Designing a minibinder against a DUF5318 domain-containing protein

The target is a DUF5318 domain-containing protein from Actinomycetes.

Target sequence: MPVRNQRHIVDYALRKRALLRQYRAGTVSRAEVCDAGPYLLRAAEYHGERIEHPCPVCTRQNMSLVAWVFGSELGQASGSARRPDELDRMTQLFSEFTVFVVEVCRMCRWNHVAISYVLGTGGTGPGRSRAQQAAAP

Starting binder sequence: MSEEEEREQLRERQYQILRYRQKLPLSPEERARLMARMKRAAAKVPRKKGESNIAWYNRKLEVQYKIVKEKQAKQ

Computed backbone of the complex, before any changes:
């Protein structure tokens, strides 16, 4: 289920392809691109969504997507992995936080951000914001 | 610097904090202490006169990023 009200969406596909080109050319090592650490690997295992795309480095396992949140209002939850239903609840609770959707290979530790976006209430009520937008010149 | 450029910088700093911090082999107690230190350090960064909220938040993240990098270097 897509999370609604995504703002400032960024697609990292070109950045990913450039990095993989460097890896295949030998300018970037496997250790540099396969550097998922303990937290991200556990997040992929327990909170990740398996996708039907094999790892671009090892090609032996389908990857998982992890929704990784960051925000000053999140306190101790900043840097945690969240499922879509949690993101929906958080969108109603916080004015702004960022989501990084990261692909992770649990086998070889490849990881890369796929997209990012901002969620939250935006600090304005829905009625006023819609009324102001409708009245805008 | 445009608002779009400030948001790009923000995203990159947030993401780098996440990437370095997730590599640290911290107990739950150690993680909580690190995050509390990061919060206190960010709280000490005053907003400059006329500074946008995004620019101010970027300076807070720079301080937090240095703390995470320092911790990683000691591992």
């Amino acid at each position: 289920m897509p999370v609604r009200n995504q703002r400032h969406i960024v697609d990292y596909a070109l950045r990913k392809r450039a990095l993989l080109r460097q890896y295949r050319a030998g300018t970037v090592s496997r250790a540099e691109v396969c550097d998922a650490g303990p937290y991200l690997l556990r997040a992929a295992e327990y909170h990740g969504e398996r996708i039907e795309h094999p790892c671009p480095v090892c090609t032996r396992q389908n990857m998982s997507l992890v929704a990784w949140v960051f925000g000053s209002e999140l306190g101790q939850a900043s840097g945690s992995a969240r499922r879509p239903d949690e993101l929906d609840r958080m969108t109603q609770l916080f004015s702004e936080f960022t989501v990084f959707v990261v692909e992770v290979c649990r086998m070889c530790r490849w990881n890369h951000v796929a997209i990012s976006y901002v969620l939250g209430t935006g600090g304005t009520g829905p009625g006023r914001s819609r009324a102001q937008q409708a009245a805008a010149p | 610097m445009s608002e779009e450029e400030e948001r790009e910088q923000l995203r990159e700093r947030q993401y780098q904090i996440l990437r370095y911090r997730q590599k640290l082999p911290l107990s739950p107690e150690e993680r909580a202490r690190l995050m509390a230190r990061m919060k206190r350090a960010a709280a000490k960064v005053p907003r400059k006169k006329g500074e946008s909220n995004i620019a101010w938040y970027n300076r807070k993240l720079e301080v937090q990023y240095k703390i995470v990098k320092e911790k990683q270097a000691k591992q």

All structures and binding outcomes here are predicted by computation, and none has been measured.

The first design makes the substitution Gln22→Trp in the binder's first helix and ranks worse than the starting sequence. Glutamine hydrogen-bonds to the backbone of target Gly37 and lies against Tyr39, Leu40 and Trp68. Tryptophan trades Tyr39 for Val102 and bonds to Gly37 through its own backbone. Its bulky ring may fit poorly here. The parent sequence, meaning the best design so far, remains the starting one.

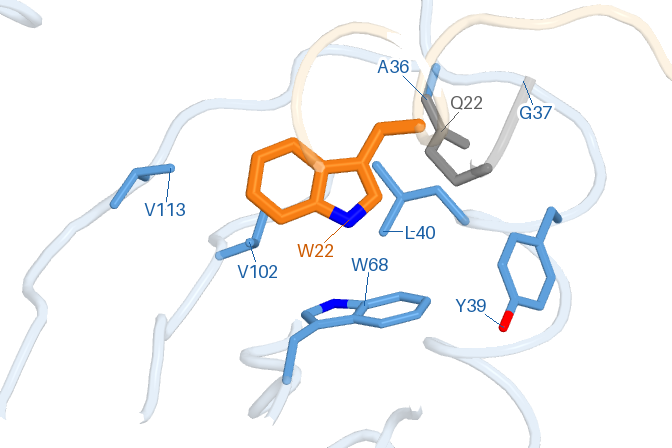
Gln22→Trp near target Gly37, Tyr39, Leu40, Trp68 and Val102, with the old side chain gray, the new one orange and target residues blue. Throughout, dashed lines are the polar contacts of just the one model drawn; only those that persist from model to model count as bonds in the text.

With Gln22→Tyr, computed binding goes down sharply. Tyrosine also gives up target Tyr39 and reaches Val102, and it adds a hydrogen bond to Asn111. These gains apparently cannot offset the cost of accommodating a rigid aromatic ring.

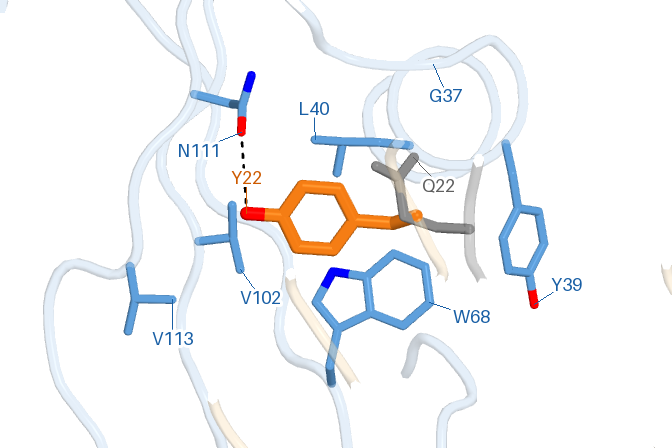
Gln22→Tyr with target Leu40, Trp68, Val102 and Asn111.

Arg11→Gln, also in the first helix, is expected to help. Arginine rests against target Val10 and Phe100, whereas glutamine meets Thr98 and hydrogen-bonds to Ser116 and the backbone of His8. An amide can both donate and accept hydrogen bonds, which probably suits these polar partners. Elsewhere, binder Tyr15 gains contact with target Arg15 and binder Lys23 bonds to target Asn111, while the Gln22 side chain loses its bond to target Gly37. This design becomes the parent sequence.

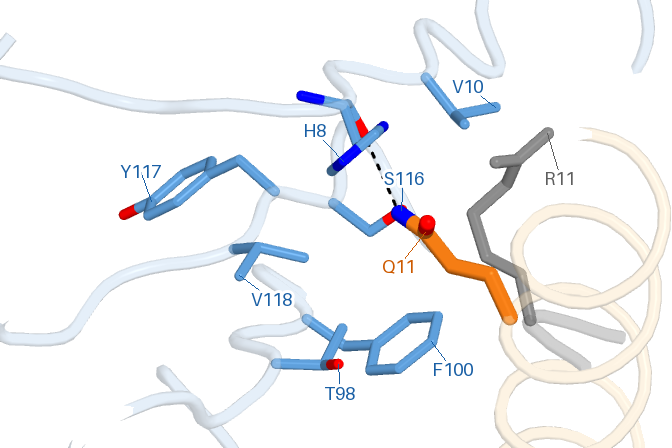
Arg11→Gln among target His8, Val10, Thr98, Phe100 and Ser116.

Lys23→Asn, at the end of the first helix, is predicted to be damaging relative to this new parent. Lysine forms a salt bridge with target Asp35 and a hydrogen bond with Asn111. The short, neutral asparagine only grazes Asp35 and Gly37, so both reach and positive charge seem useful.

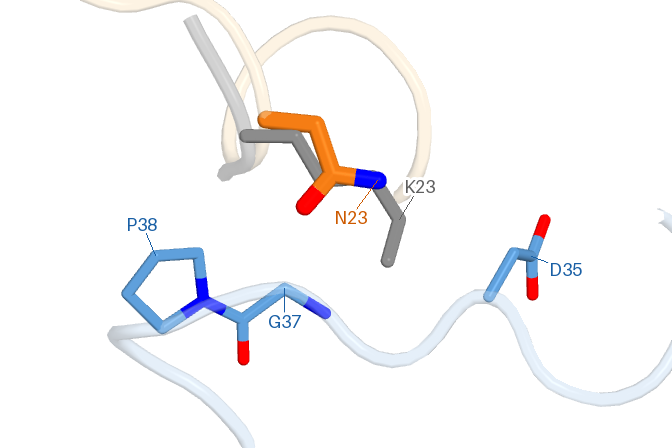
Lys23→Asn near target Asp35, Gly37 and Pro38, with the old binder superimposed on the new pose.

The design carrying Ile17→Gln in the first helix is expected to be a much weaker binder. Isoleucine sits against the ring of target Phe70, which glutamine hardly meets. A polar amide is probably a poor replacement for hydrocarbon beside this aromatic surface.

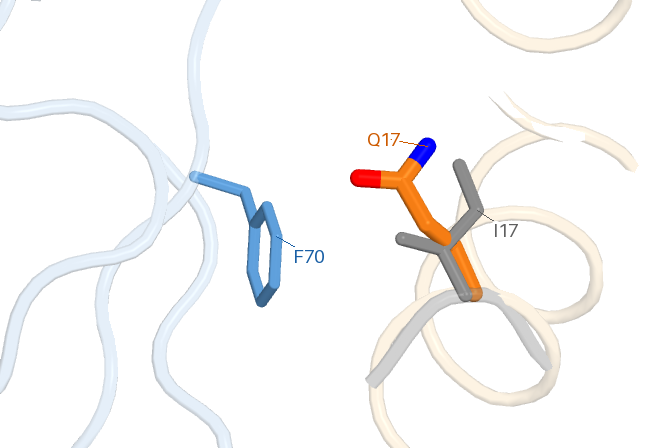
Ile17→Gln beside target Phe70.

Tyr15→Phe removes a hydroxyl group from the first helix and ranks far worse. The ring still contacts target Tyr12, Phe100 and Val113, but no longer Arg15. The hydroxyl may let an otherwise hydrophobic side chain engage the polar edge of this patch.

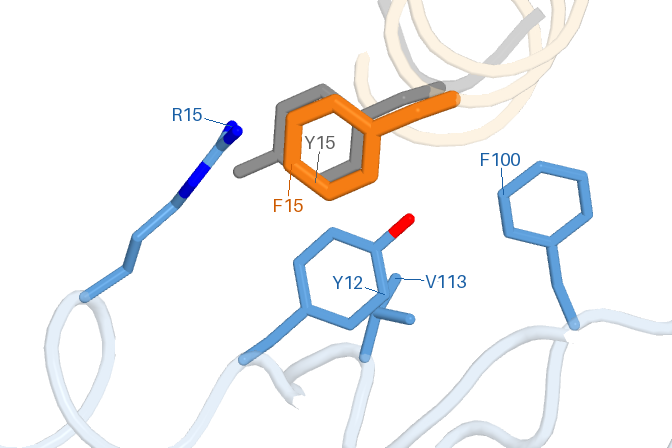
Tyr15→Phe with target Tyr12, Arg15, Phe100 and Val113.

Gln11→Phe is expected to hurt. Phenylalanine spreads over target His8, Val10, Thr98, Phe100 and Val118, but cannot make glutamine's hydrogen bonds to His8 and Ser116. The binder also shifts, and its Tyr15 leaves target Tyr12 and Arg15 for Trp68. Taken with the arginine result, this suggests that well-placed hydrogen bonds matter more at position 11 than nonpolar coverage.

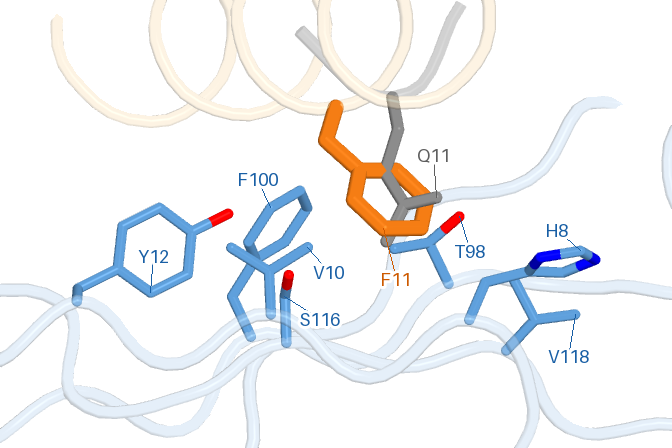
Gln11→Phe among target His8, Val10, Thr98, Phe100, Ser116 and Val118.

Computed binding goes down with Ile17→Val. Valine is one carbon smaller than isoleucine and fails to keep a consistent contact with target Phe70. The penalty is milder than for glutamine, which suggests that nonpolar character helps but needs enough length to reach the ring.

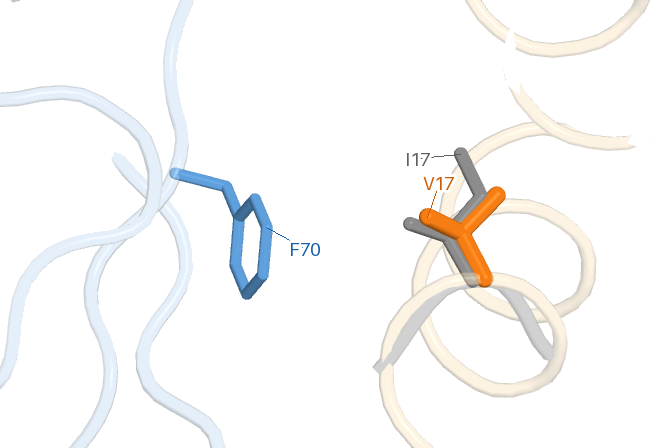
Ile17→Val beside target Phe70.

Gln14→Arg, in the first helix, is predicted to be very damaging. Both side chains lie against target Phe70 and Phe100, but arginine loses the hydrogen bond to Thr98. The pose changes too, and binder Gln11 exchanges its bonds to target His8 and Ser116 for one to Thr98. The longer, charged side chain seems to disturb the neighboring polar network.

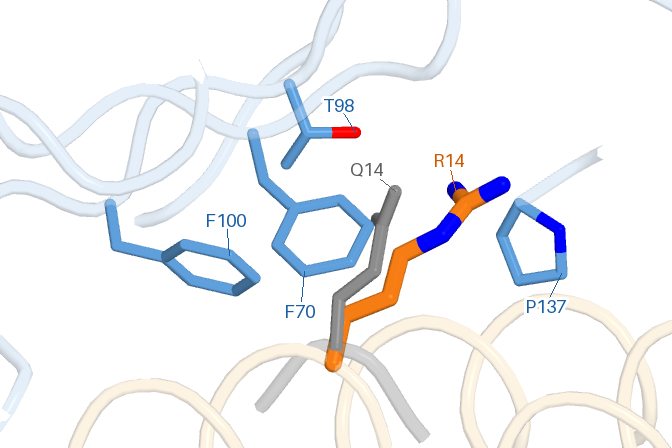
Gln14→Arg with target Phe70, Thr98 and Phe100.

One turn along the helix, Leu18→Met ranks far worse than the parent sequence. Leucine nestles among target Trp68, Phe70 and Phe100. Methionine keeps these partners and adds Val102 and Val113, yet binder Tyr15 loses target Arg15 and binder Lys23 loses target Asn111. Branched leucine may seat the helix better than a longer, more flexible chain.

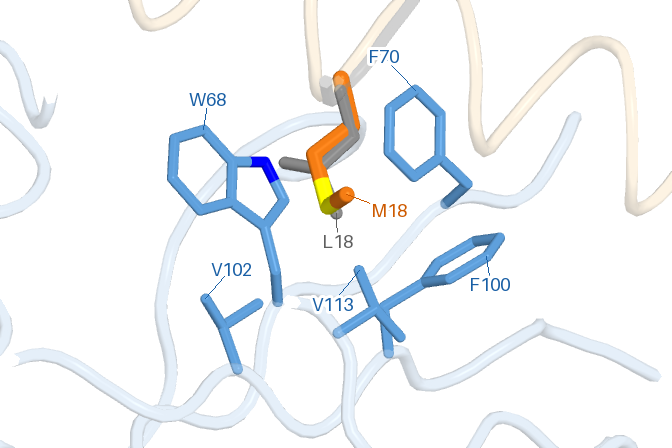
Leu18→Met among target Trp68, Phe70, Phe100, Val102 and Val113.

Gln22→Tyr, now made in the parent sequence containing Gln11, is again expected to hurt greatly. Here Gln22 touches target Leu40 and shares a backbone-to-backbone hydrogen bond with Gly37. Tyrosine retains both and adds Trp68, Val102 and a hydrogen bond to Asn111, while binder Lys39 loses contact with target Gln76. The local contacts do not explain so large a drop.

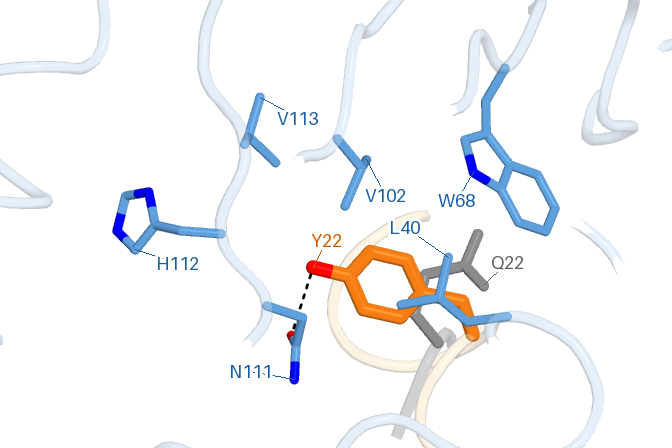
Gln22→Tyr near target Leu40, Trp68, Val102, Asn111 and Val113.

Glu4→Val, near the start of the first helix, is expected to give a weaker binder. Glutamate only brushes target His8, and valine has no persistent partner, so contacts explain little. Valine's lower preference for helices is one possible cause.

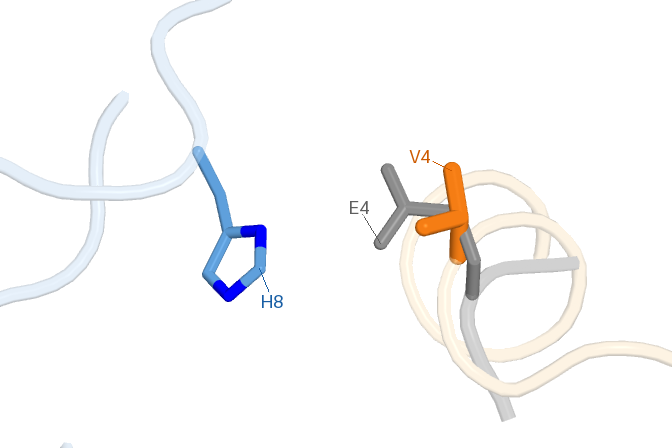
Glu4→Val near target His8.

In the loop after the first helix, Leu24→His sends computed binding far down. Leucine merely skims target Gly37 and Pro38, and histidine makes no lasting contact. Other interactions rearrange: binder Arg19 and Arg21 gain partners, while binder Tyr15, Lys23 and Lys39 lose target Arg15, Asn111 and Gln76, respectively. Leucine may therefore act indirectly, by supporting the binder's shape.

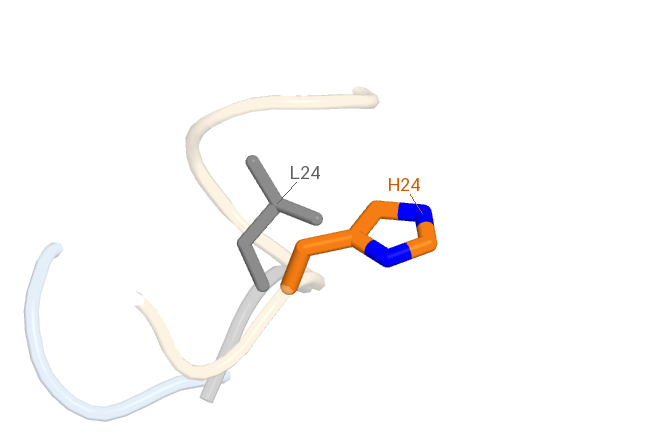
Leu24→His, with no target residue near enough to be shown.

Gln14→Asp ranks far worse. Glutamine contacts target Phe70 and Phe100 and hydrogen-bonds to Thr98, but the aspartate design cannot be placed reliably on the target, so its contacts are uncertain. Together with the arginine result, this suggests that a neutral amide suits the site better than either charge, although length also differs.

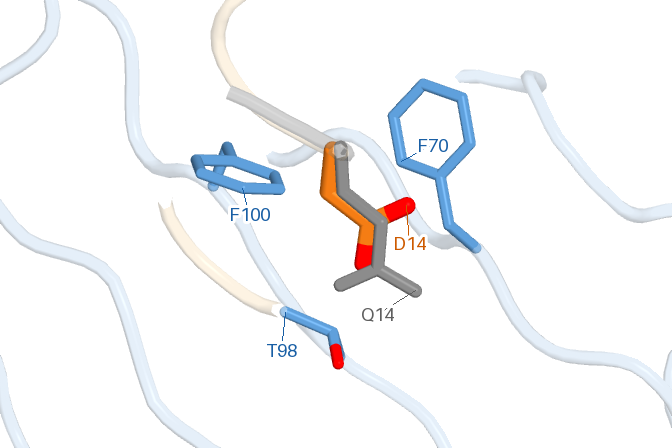
Gln14→Asp with target Phe70, Thr98 and Phe100.

Arg21→Met, late in the first helix, is predicted to be damaging. Arginine lies against target Gly79 and hydrogen-bonds to its backbone. Methionine has no side-chain donor and finds no stable partner. Binder Arg19 gains a salt bridge to target Asp35, but binder Tyr15 loses target Tyr12 and Arg15, so the Gly79 bond may help hold the helix in position.

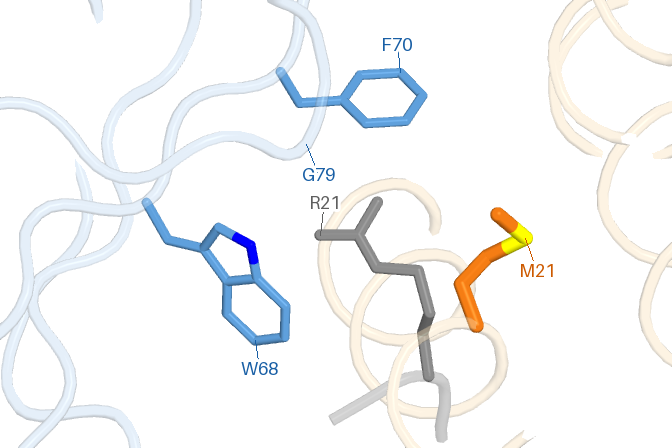
Arg21→Met near target Trp68, Phe70 and Gly79.

In the third helix, Tyr57→Phe is expected to hurt. Tyrosine touches target Gly71 and Ser72 and hydrogen-bonds to the Gly71 backbone. Phenylalanine keeps only the Ser72 contact, making the lost hydroxyl bond the likely cause.

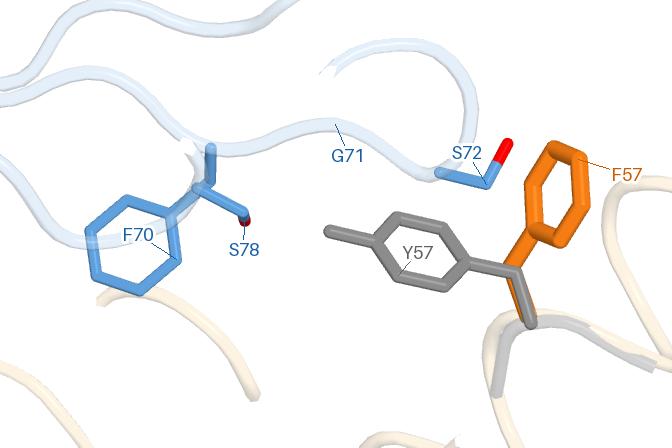
Tyr57→Phe beside target Gly71 and Ser72.

Gln22→Asn is predicted to be advantageous. Asparagine preserves the backbone hydrogen bond with target Gly37 and the contact with Leu40, and it also meets Trp68, although binder Lys23 loses its bond to target Asn111. Tryptophan and tyrosine touch Trp68 too, so the benefit probably comes from the easier fit of a compact amide. The substitution is kept.

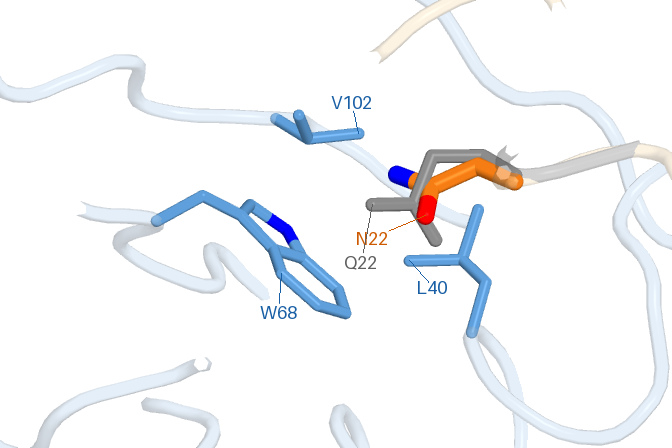
Gln22→Asn with target Leu40, Trp68 and Val102.

The best design overall combines Arg11→Gln and Gln22→Asn. It ranks far better than the starting sequence, and its interface is predicted with confidence.

Final binder sequence: MSEEEEREQLQERQYQILRYRNKLPLSPEERARLMARMKRAAAKVPRKKGESNIAWYNRKLEVQYKIVKEKQAKQ

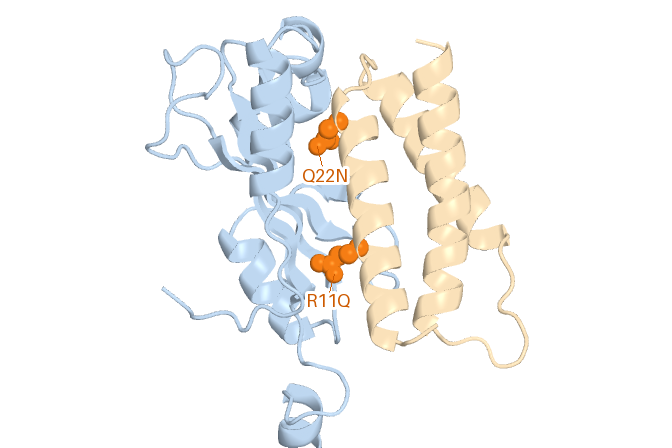
The final complex, with the target pale blue, the binder pale orange and the substituted side chains Gln11 and Asn22 as orange spheres.

The predictions favor a binder whose first helix covers target Trp68, Phe70 and Phe100 with closely fitted side chains: branched, nonpolar Ile17 and Leu18, and Tyr15 with its hydroxyl intact. They favor neutral amides around this core, with Gln11 bonding to target His8 and Ser116, Gln14 bonding to target Thr98, and a compact Asn22 beside target Leu40 and Trp68. At the edges, they favor a positive Lys23 opposite target Asp35, and hydrogen-bond donors at Arg21 and Tyr57 for the target backbone at Gly79 and Gly71.

The predictions disfavor aromatic rings at binder positions 11 and 22, charge at 14, a smaller or polar residue at 17, methionine at 18 or 21, and removal of the hydroxyl at 15 or 57. They also favor keeping Glu4 and Leu24, though these scarcely meet the target. A side chain that touches more of this target often ranks worse, so added contact is best weighed against what it disturbs elsewhere.